The target is a head-tail joining protein from Stenotrophomonas.

Target sequence: MSDADMAFADLHVDLFEVFGRDGTVRRGSADAVPVRVVIEQGVERYGTNGEVVATVTVLSFMSSQWVPSAGDVVAVGAWIKKVEVLDSDDGFVAKAVMYG

Starting minibinder sequence: EEEEEEEEEEEIENPLRQMIRRLQYWIENDDEFDEDEVEFLQEIIRQLRQLLRNISPRTKRMARKIFELLKELKRAYRRRRRR

Folding the sequences together gives this model.
């Protein structure tokens, strides 16, 4: 709890400080919540034969701050996108595939 | 002249330098990480130093690589603790 888990948490805060952007996320009619997210555009998805079958935008959240769900609306400046699906959550980083 | 320009540049570099210092401190002072985990931490430090020298901190490919290394570190640590 206090040792390695704290170090991992601190490292994630640092990574989001370096690579992240401040924005908001809104779920349904609830008030928007401030979040810091890492935006990765042009992420290639591969088929079983190694061919590119899709190119998606992935948002990373710190799981302690927010775990995205389908329908969440994320705004970063003028960039506004809706969460399509939760891709993964390892307890520190939750990644979501975004519509569009 | 405008001092705000210096603030912006130092802000970007400061987070990277701070992160490198923190990682080095953990390697030197934390018994929680074994040799494989230290290797992952050292690779993260190398990538961050590369960002400081030649590549914009906003590079998407570097962020992805660092997140991948961190993911591998977390997996190695969790595997070791489960025993």

All the structures and effects on binding described here are computed by a structure prediction model, and none has been measured in a lab.

## Variant 1: positions 19, 26 and 72

Changing the binder's M to A at position 19, W to E at position 26 and E to Q at position 72 is predicted to be deleterious. In the starting design, M19 on helix 1 rests against the target's L11, D14 and L15, W26 covers target A7 and L11, and E72 on helix 3 has no steady partner. The variant cannot be placed reliably on the target, and no single change can be blamed. The starting design remains the template, the best design so far and the base for the next variant.

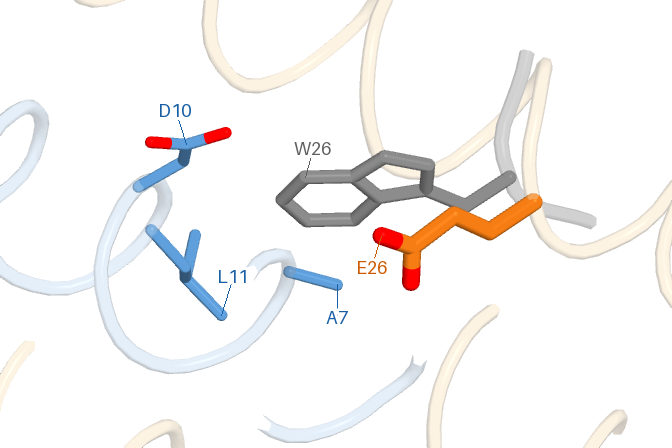
W to E at position 26, overlaid on the template's pose, with the old side chain gray, the new one orange and target A7, D10 and L11 blue. The close-ups each come from a single predicted structure, whose polar contacts are dashed; only those that persist from model to model count as bonds in the text.

## Variant 2: position 63

A to V at position 63 is predicted to be deleterious. The template's A63, on helix 3, sits against the target's F19, and with valine the model finds no convincing arrangement. Valine branches right beside the backbone, which may suit this helical site poorly. Alanine stays.

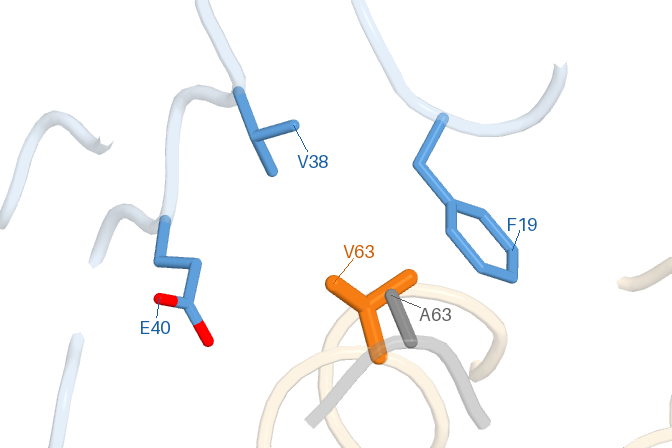
A to V at position 63, beside target F19, V38 and E40.

## Variant 3: positions 11, 15 and 63

This variant combines E to R at position 11, P to H at position 15 and A to M at position 63. It is predicted to be beneficial and becomes the template. M63 keeps alanine's contact with target F19 and also reaches V38 and E40 on a target strand, as a long, flexible side chain can. On helix 1, H15 retains target E17 and adds V18, while R11 has no steady partner. The binder's R81 also gains a salt bridge to target D5. Broader packing may explain the gain, but the changes share the credit.

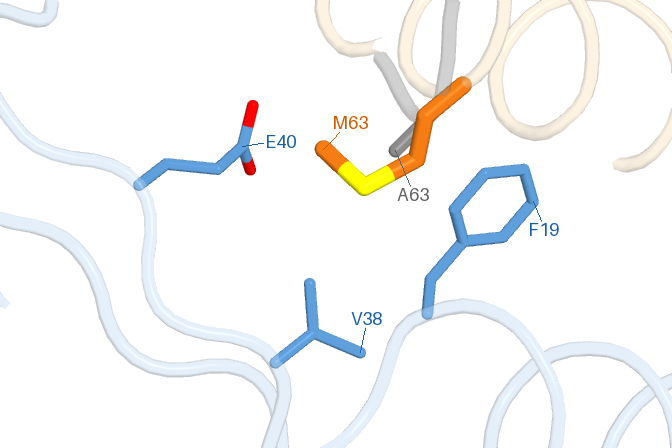
A to M at position 63, beside target F19, V38 and E40.

## Variant 4: positions 73, 77 and 78

Together, L to F at position 73, Y to S at position 77 and R to L at position 78 are predicted to be deleterious, so none is kept. On the template's helix 3, L73 and Y77 both meet target F8, and R78 hydrogen-bonds to the backbone of target D90. The variant's placement is uncertain, but serine would offer little of tyrosine's surface, and a leucine side chain cannot make arginine's hydrogen bond.

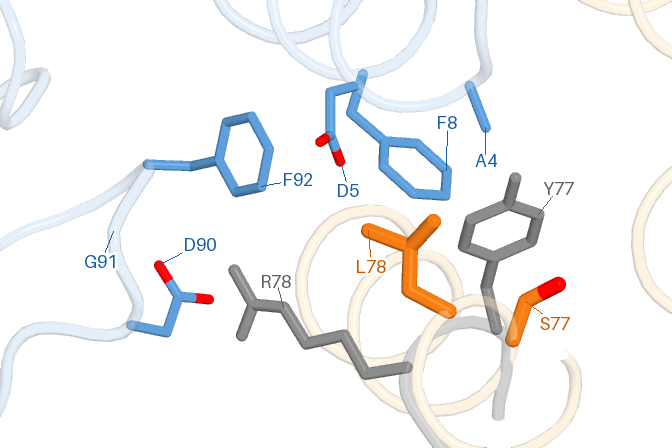
Y to S at position 77 and R to L at position 78, overlaid on the template's pose near target A4, F8, D90 and F92.

## Variant 5: positions 19, 22 and 78

M to L at position 19, R to N at position 22 and R to E at position 78 are predicted to be strongly deleterious as a set, and are dropped. The template's M19 lies against target D14 and L15, R22 forms a salt bridge with that same D14, and R78 meets target D90 and F92. No dependable complex emerges. Removing positive charges beside these aspartates, and adding a negative one, is a plausible cause.

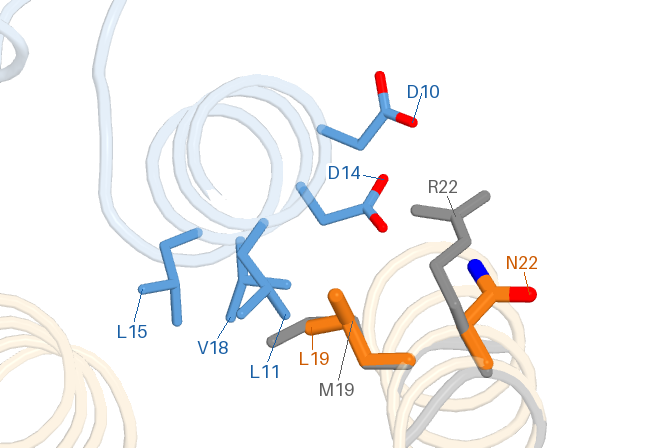
M to L at position 19 and R to N at position 22, overlaid on the template's pose near target D10, D14 and L15.

## Variant 6: positions 51, 67 and 70

Next come L to F at position 51, F to A at position 67 and L to F at position 70. The combination is predicted to be deleterious, and the template stands. The original residues cover a hydrophobic stretch of the target: L51 meets its F19, F67 its L15, F16 and F19, and L70 its L11 and H12. Removing one ring and adding others may leave both a hollow and crowding, though the variant's pose is too uncertain to confirm this.

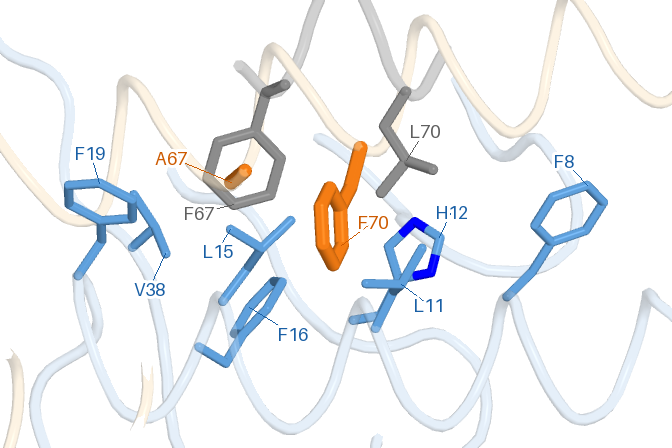
L to F at position 70 and F to A at position 67, overlaid on the template's pose near target L11, H12, L15 and F16.

## Variant 7: position 60

K to R at position 60 is predicted to be neutral. The lysine, on helix 3, has no steady target contact, and arginine only grazes target Q41. Elsewhere, binder F33 loses touch with target A4, and binder R81 with target D5. A swap that preserves charge at the rim seems to matter little, and it is not adopted.

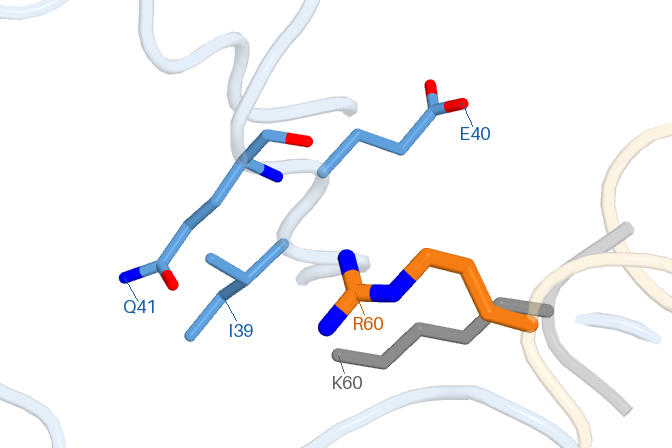
K to R at position 60, near target I39, E40 and Q41.

## Variant 8: positions 32, 67 and 70

With E to M at position 32, F to I at position 67 and L to E at position 70, the effect is predicted to be strongly deleterious. In the template, which is retained, loop residue E32 only brushes the target's N-terminal end, while F67 and L70 press on the helix carrying target L11 and L15. The model cannot settle on a pose for the variant. Burying a charge at position 70 is the likeliest problem, though that change is not isolated.

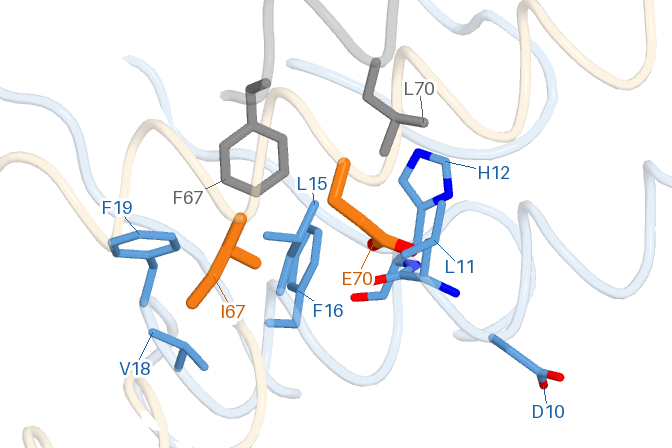
L to E at position 70 and F to I at position 67, overlaid on the template's pose near target L11, H12, L15 and F16.

## Variant 9: positions 12, 67 and 78

Combining I to W at position 12, F to L at position 67 and R to N at position 78 is predicted to be deleterious. The template's I12 lightly touches target V18, F67 sits among target L15, F16 and F19, and R78 reaches target D90 and F92. Shorter side chains at 67 and 78 may miss those partners, but there is no trustworthy pose to check. The changes are discarded.

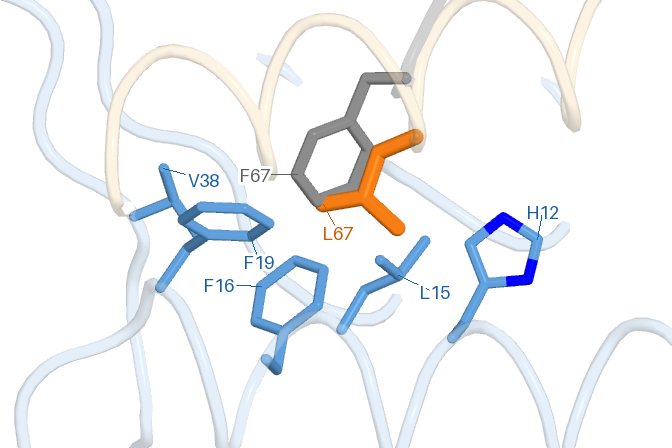
F to L at position 67, overlaid on the template's pose near target L15, F16 and F19.

## Variant 10: position 30

D to S at position 30 is predicted to be beneficial and enters the template. Neither residue at this loop position touches the target steadily, so contacts do not explain the gain. Shedding a negative charge may ease repulsion from the acidic target.

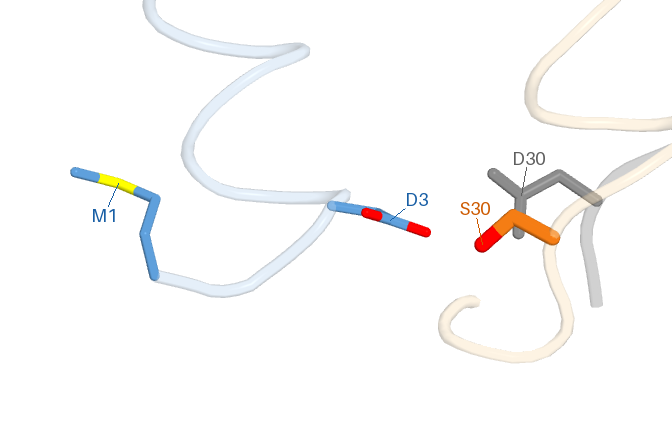
D to S at position 30, near target M1 and D3.

## Variant 11: positions 5, 14 and 18

Helix 1 receives E to R at position 5, N to R at position 14 and Q to R at position 18. The set is predicted to be beneficial and carries forward. Where Q18 only skims target D14, R18 forms a salt bridge with it. Binder positions 5 and 14 have no steady contacts before or after. The gain could come from the bridge, the more positive overall charge, or both.

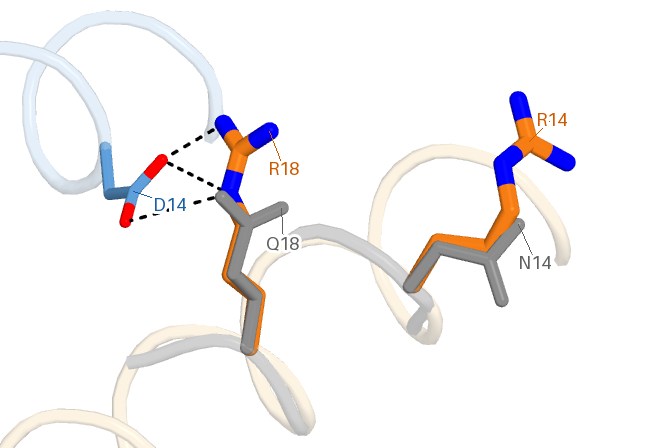
Q to R at position 18 and N to R at position 14, with target D14.

## Variant 12: positions 47 and 71

Q to L at position 47 and K to Y at position 71 are jointly predicted to be beneficial, and both join the template. Position 47, on helix 2, has no steady target contact either way. Y71 makes a glancing contact with target D90 that lysine lacks, which is too little to explain the result with confidence.

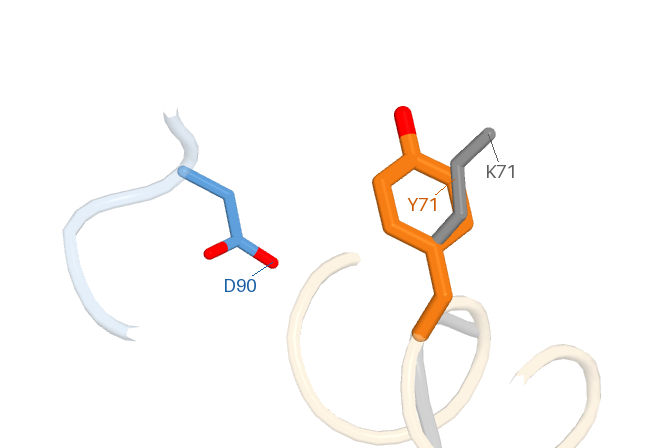
K to Y at position 71, beside target D90.

## Variant 13: positions 11, 19 and 74

Making R to H at position 11, M to F at position 19 and K to N at position 74 is predicted to be deleterious. By now the template's R11 makes a salt bridge and a backbone hydrogen bond with target E17, and histidine keeps neither. N74 still meets target F8 and F92 but loses lysine's hydrogen bond to target H12 and salt bridge to target D90. Phenylalanine at binder position 19 keeps methionine's partners. The lost polar links seem the likelier cause, and the template is unchanged.

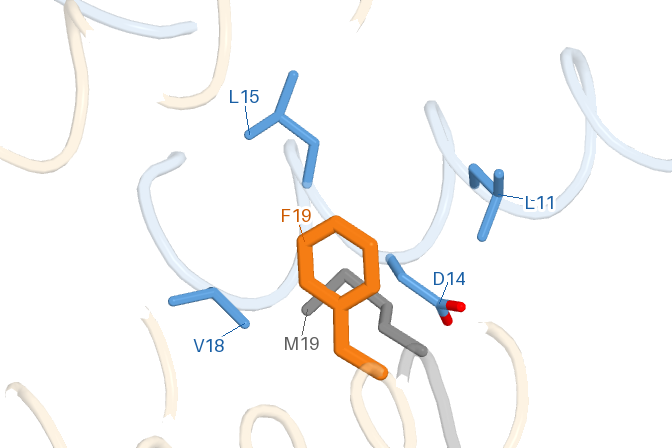
M to F at position 19, among target L11, D14, L15 and V18.

## Variant 14: positions 16, 32 and 63

Here the changes are L to S at position 16, E to K at position 32 and M to L at position 63. They are predicted to be strongly deleterious and are set aside. Local contacts hardly explain so large a drop: S16 grazes target V18 as leucine does, K32 removes a like-charge pairing with target D3, and L63 keeps methionine's partners. Elsewhere, binder R11 loses its bonds to target E17, and binder H15 its hydrogen bond to target D14, so helix 1 may sit less well.

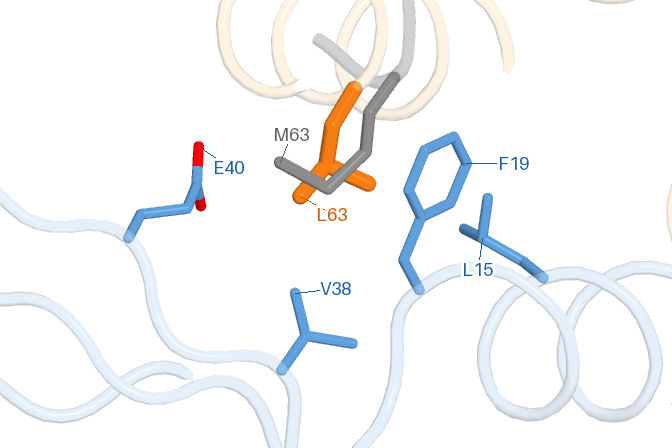
M to L at position 63, among target L15, F19, V38 and E40.

## Variant 15: positions 13, 82 and 83

E to R at position 13, R to A at position 82 and R to Q at position 83 are predicted to be beneficial together, giving a new template. None of these positions contacts the target steadily, before or after. Binder L51 regains contact with target F19. Moving positive charge from the tail to helix 1 may help, but the cause is unclear.

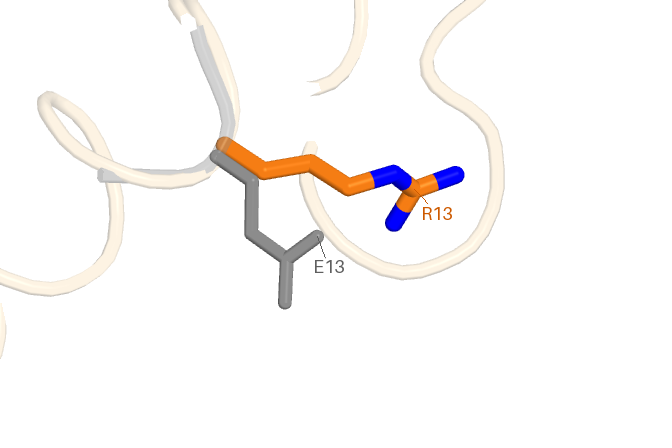
E to R at position 13, with no target residue close enough to draw.

## Variant 16: position 19

On its own, M to A at position 19 is predicted to be neutral. Alanine gives up methionine's contacts with target L11 and L15 but stays against target D14, adding a backbone hydrogen bond there. Binder E32 also picks up target A4. Methionine's bulk appears dispensable here, although the template keeps it.

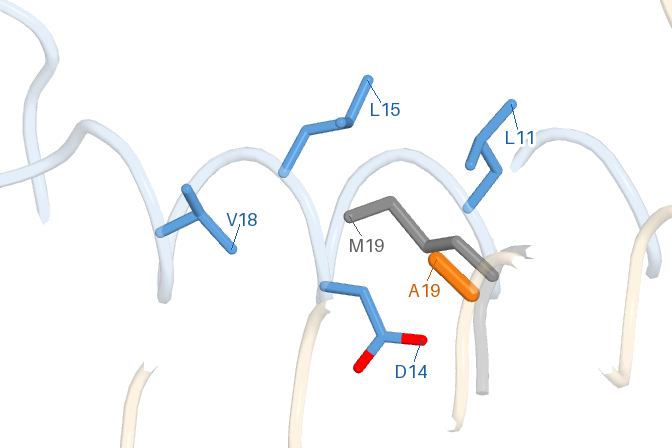
M to A at position 19, among target L11, D14, L15 and V18.

## Variant 17: position 77

The single change Y to K at position 77 is predicted to be deleterious. Tyrosine lies against target A4 and F8, whereas lysine scarcely reaches that A4. A salt bridge gained between binder R81 and target D5 does not make up the difference. Ring packing seems more useful here than positive charge, and Y77 stays.

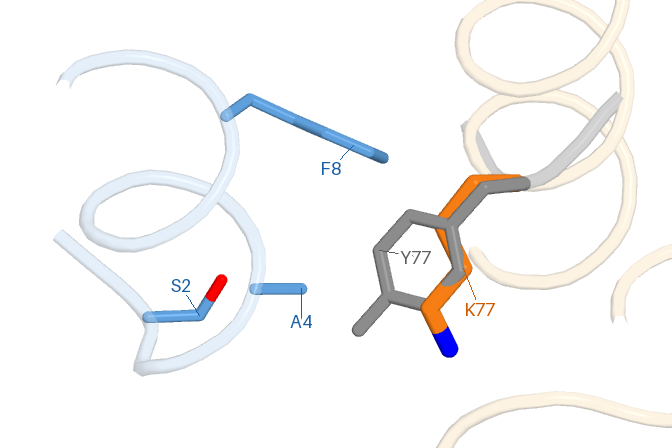
Y to K at position 77, near target S2, A4 and F8.

## Variant 18: position 26

Made alone, W to E at position 26 is predicted to be beneficial, and it is kept. Both side chains rest on target A7, but their neighbors differ. Binder R22 switches its salt bridge from target D14 to D10 and meets target A7, while binder H15 settles against target D14. Removing the bulky ring may allow this rearrangement. Variant 1 carries the same change with other changes on an earlier template, so a group's outcome need not apply to each member.

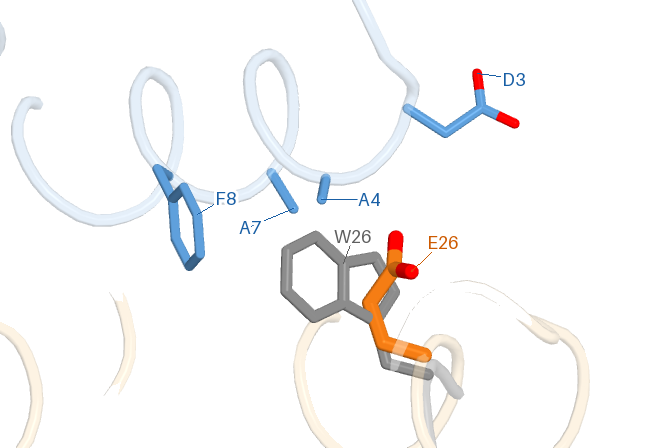
W to E at position 26, near target D3, A4, A7 and F8.

## What this target wants

Variant 18 is the best design overall, with a confidently modelled interface and predicted binding far better than the starting design's.

Final sequence: EEEEREEEEERIRRHLRRMIRRLQYEIENSDEFDEDEVEFLQEIIRLLRQLLRNISPRTKRMMRKIFELLYELKRAYRRRRAQ

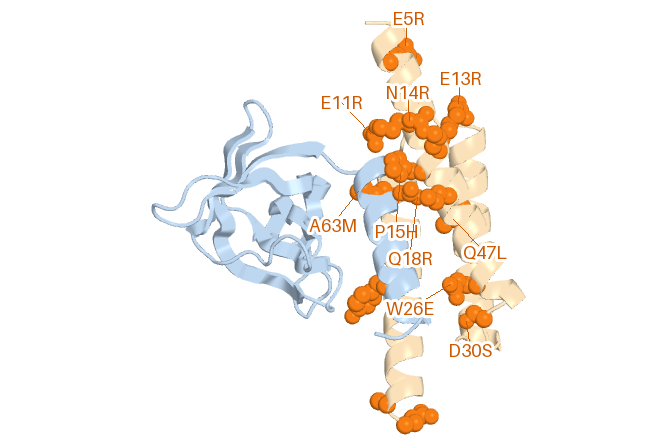
The final complex, with the target pale blue, the binder pale orange and side chains that differ from the start as orange spheres.

The predictions favor a hydrophobic face on binder helix 3, where I66, F67, L70, L73 and Y77 cover the target's F8, L11, L15, F16 and F19. Y77 has direct support from a single change, while the case for F67 and L70 rests on combined ones. At binder position 63, the best designs carry a flexible methionine that reaches the target's strand.

Around this core, they favor long, positive side chains facing the target's acidic residues: binder R11 with target E17, R18 with D14, R22 with D10, R64 with E40, and K74 and R78 with D90. Large hydrophobic residues appear unnecessary at binder positions 19 and 26 when replaced one at a time.

The predictions argue against valine at binder position 63 and lysine at 77. With less certainty, they also disfavor shrinking F67, putting a charge at 70, and replacing K74 or R78 with residues that cannot keep their polar links.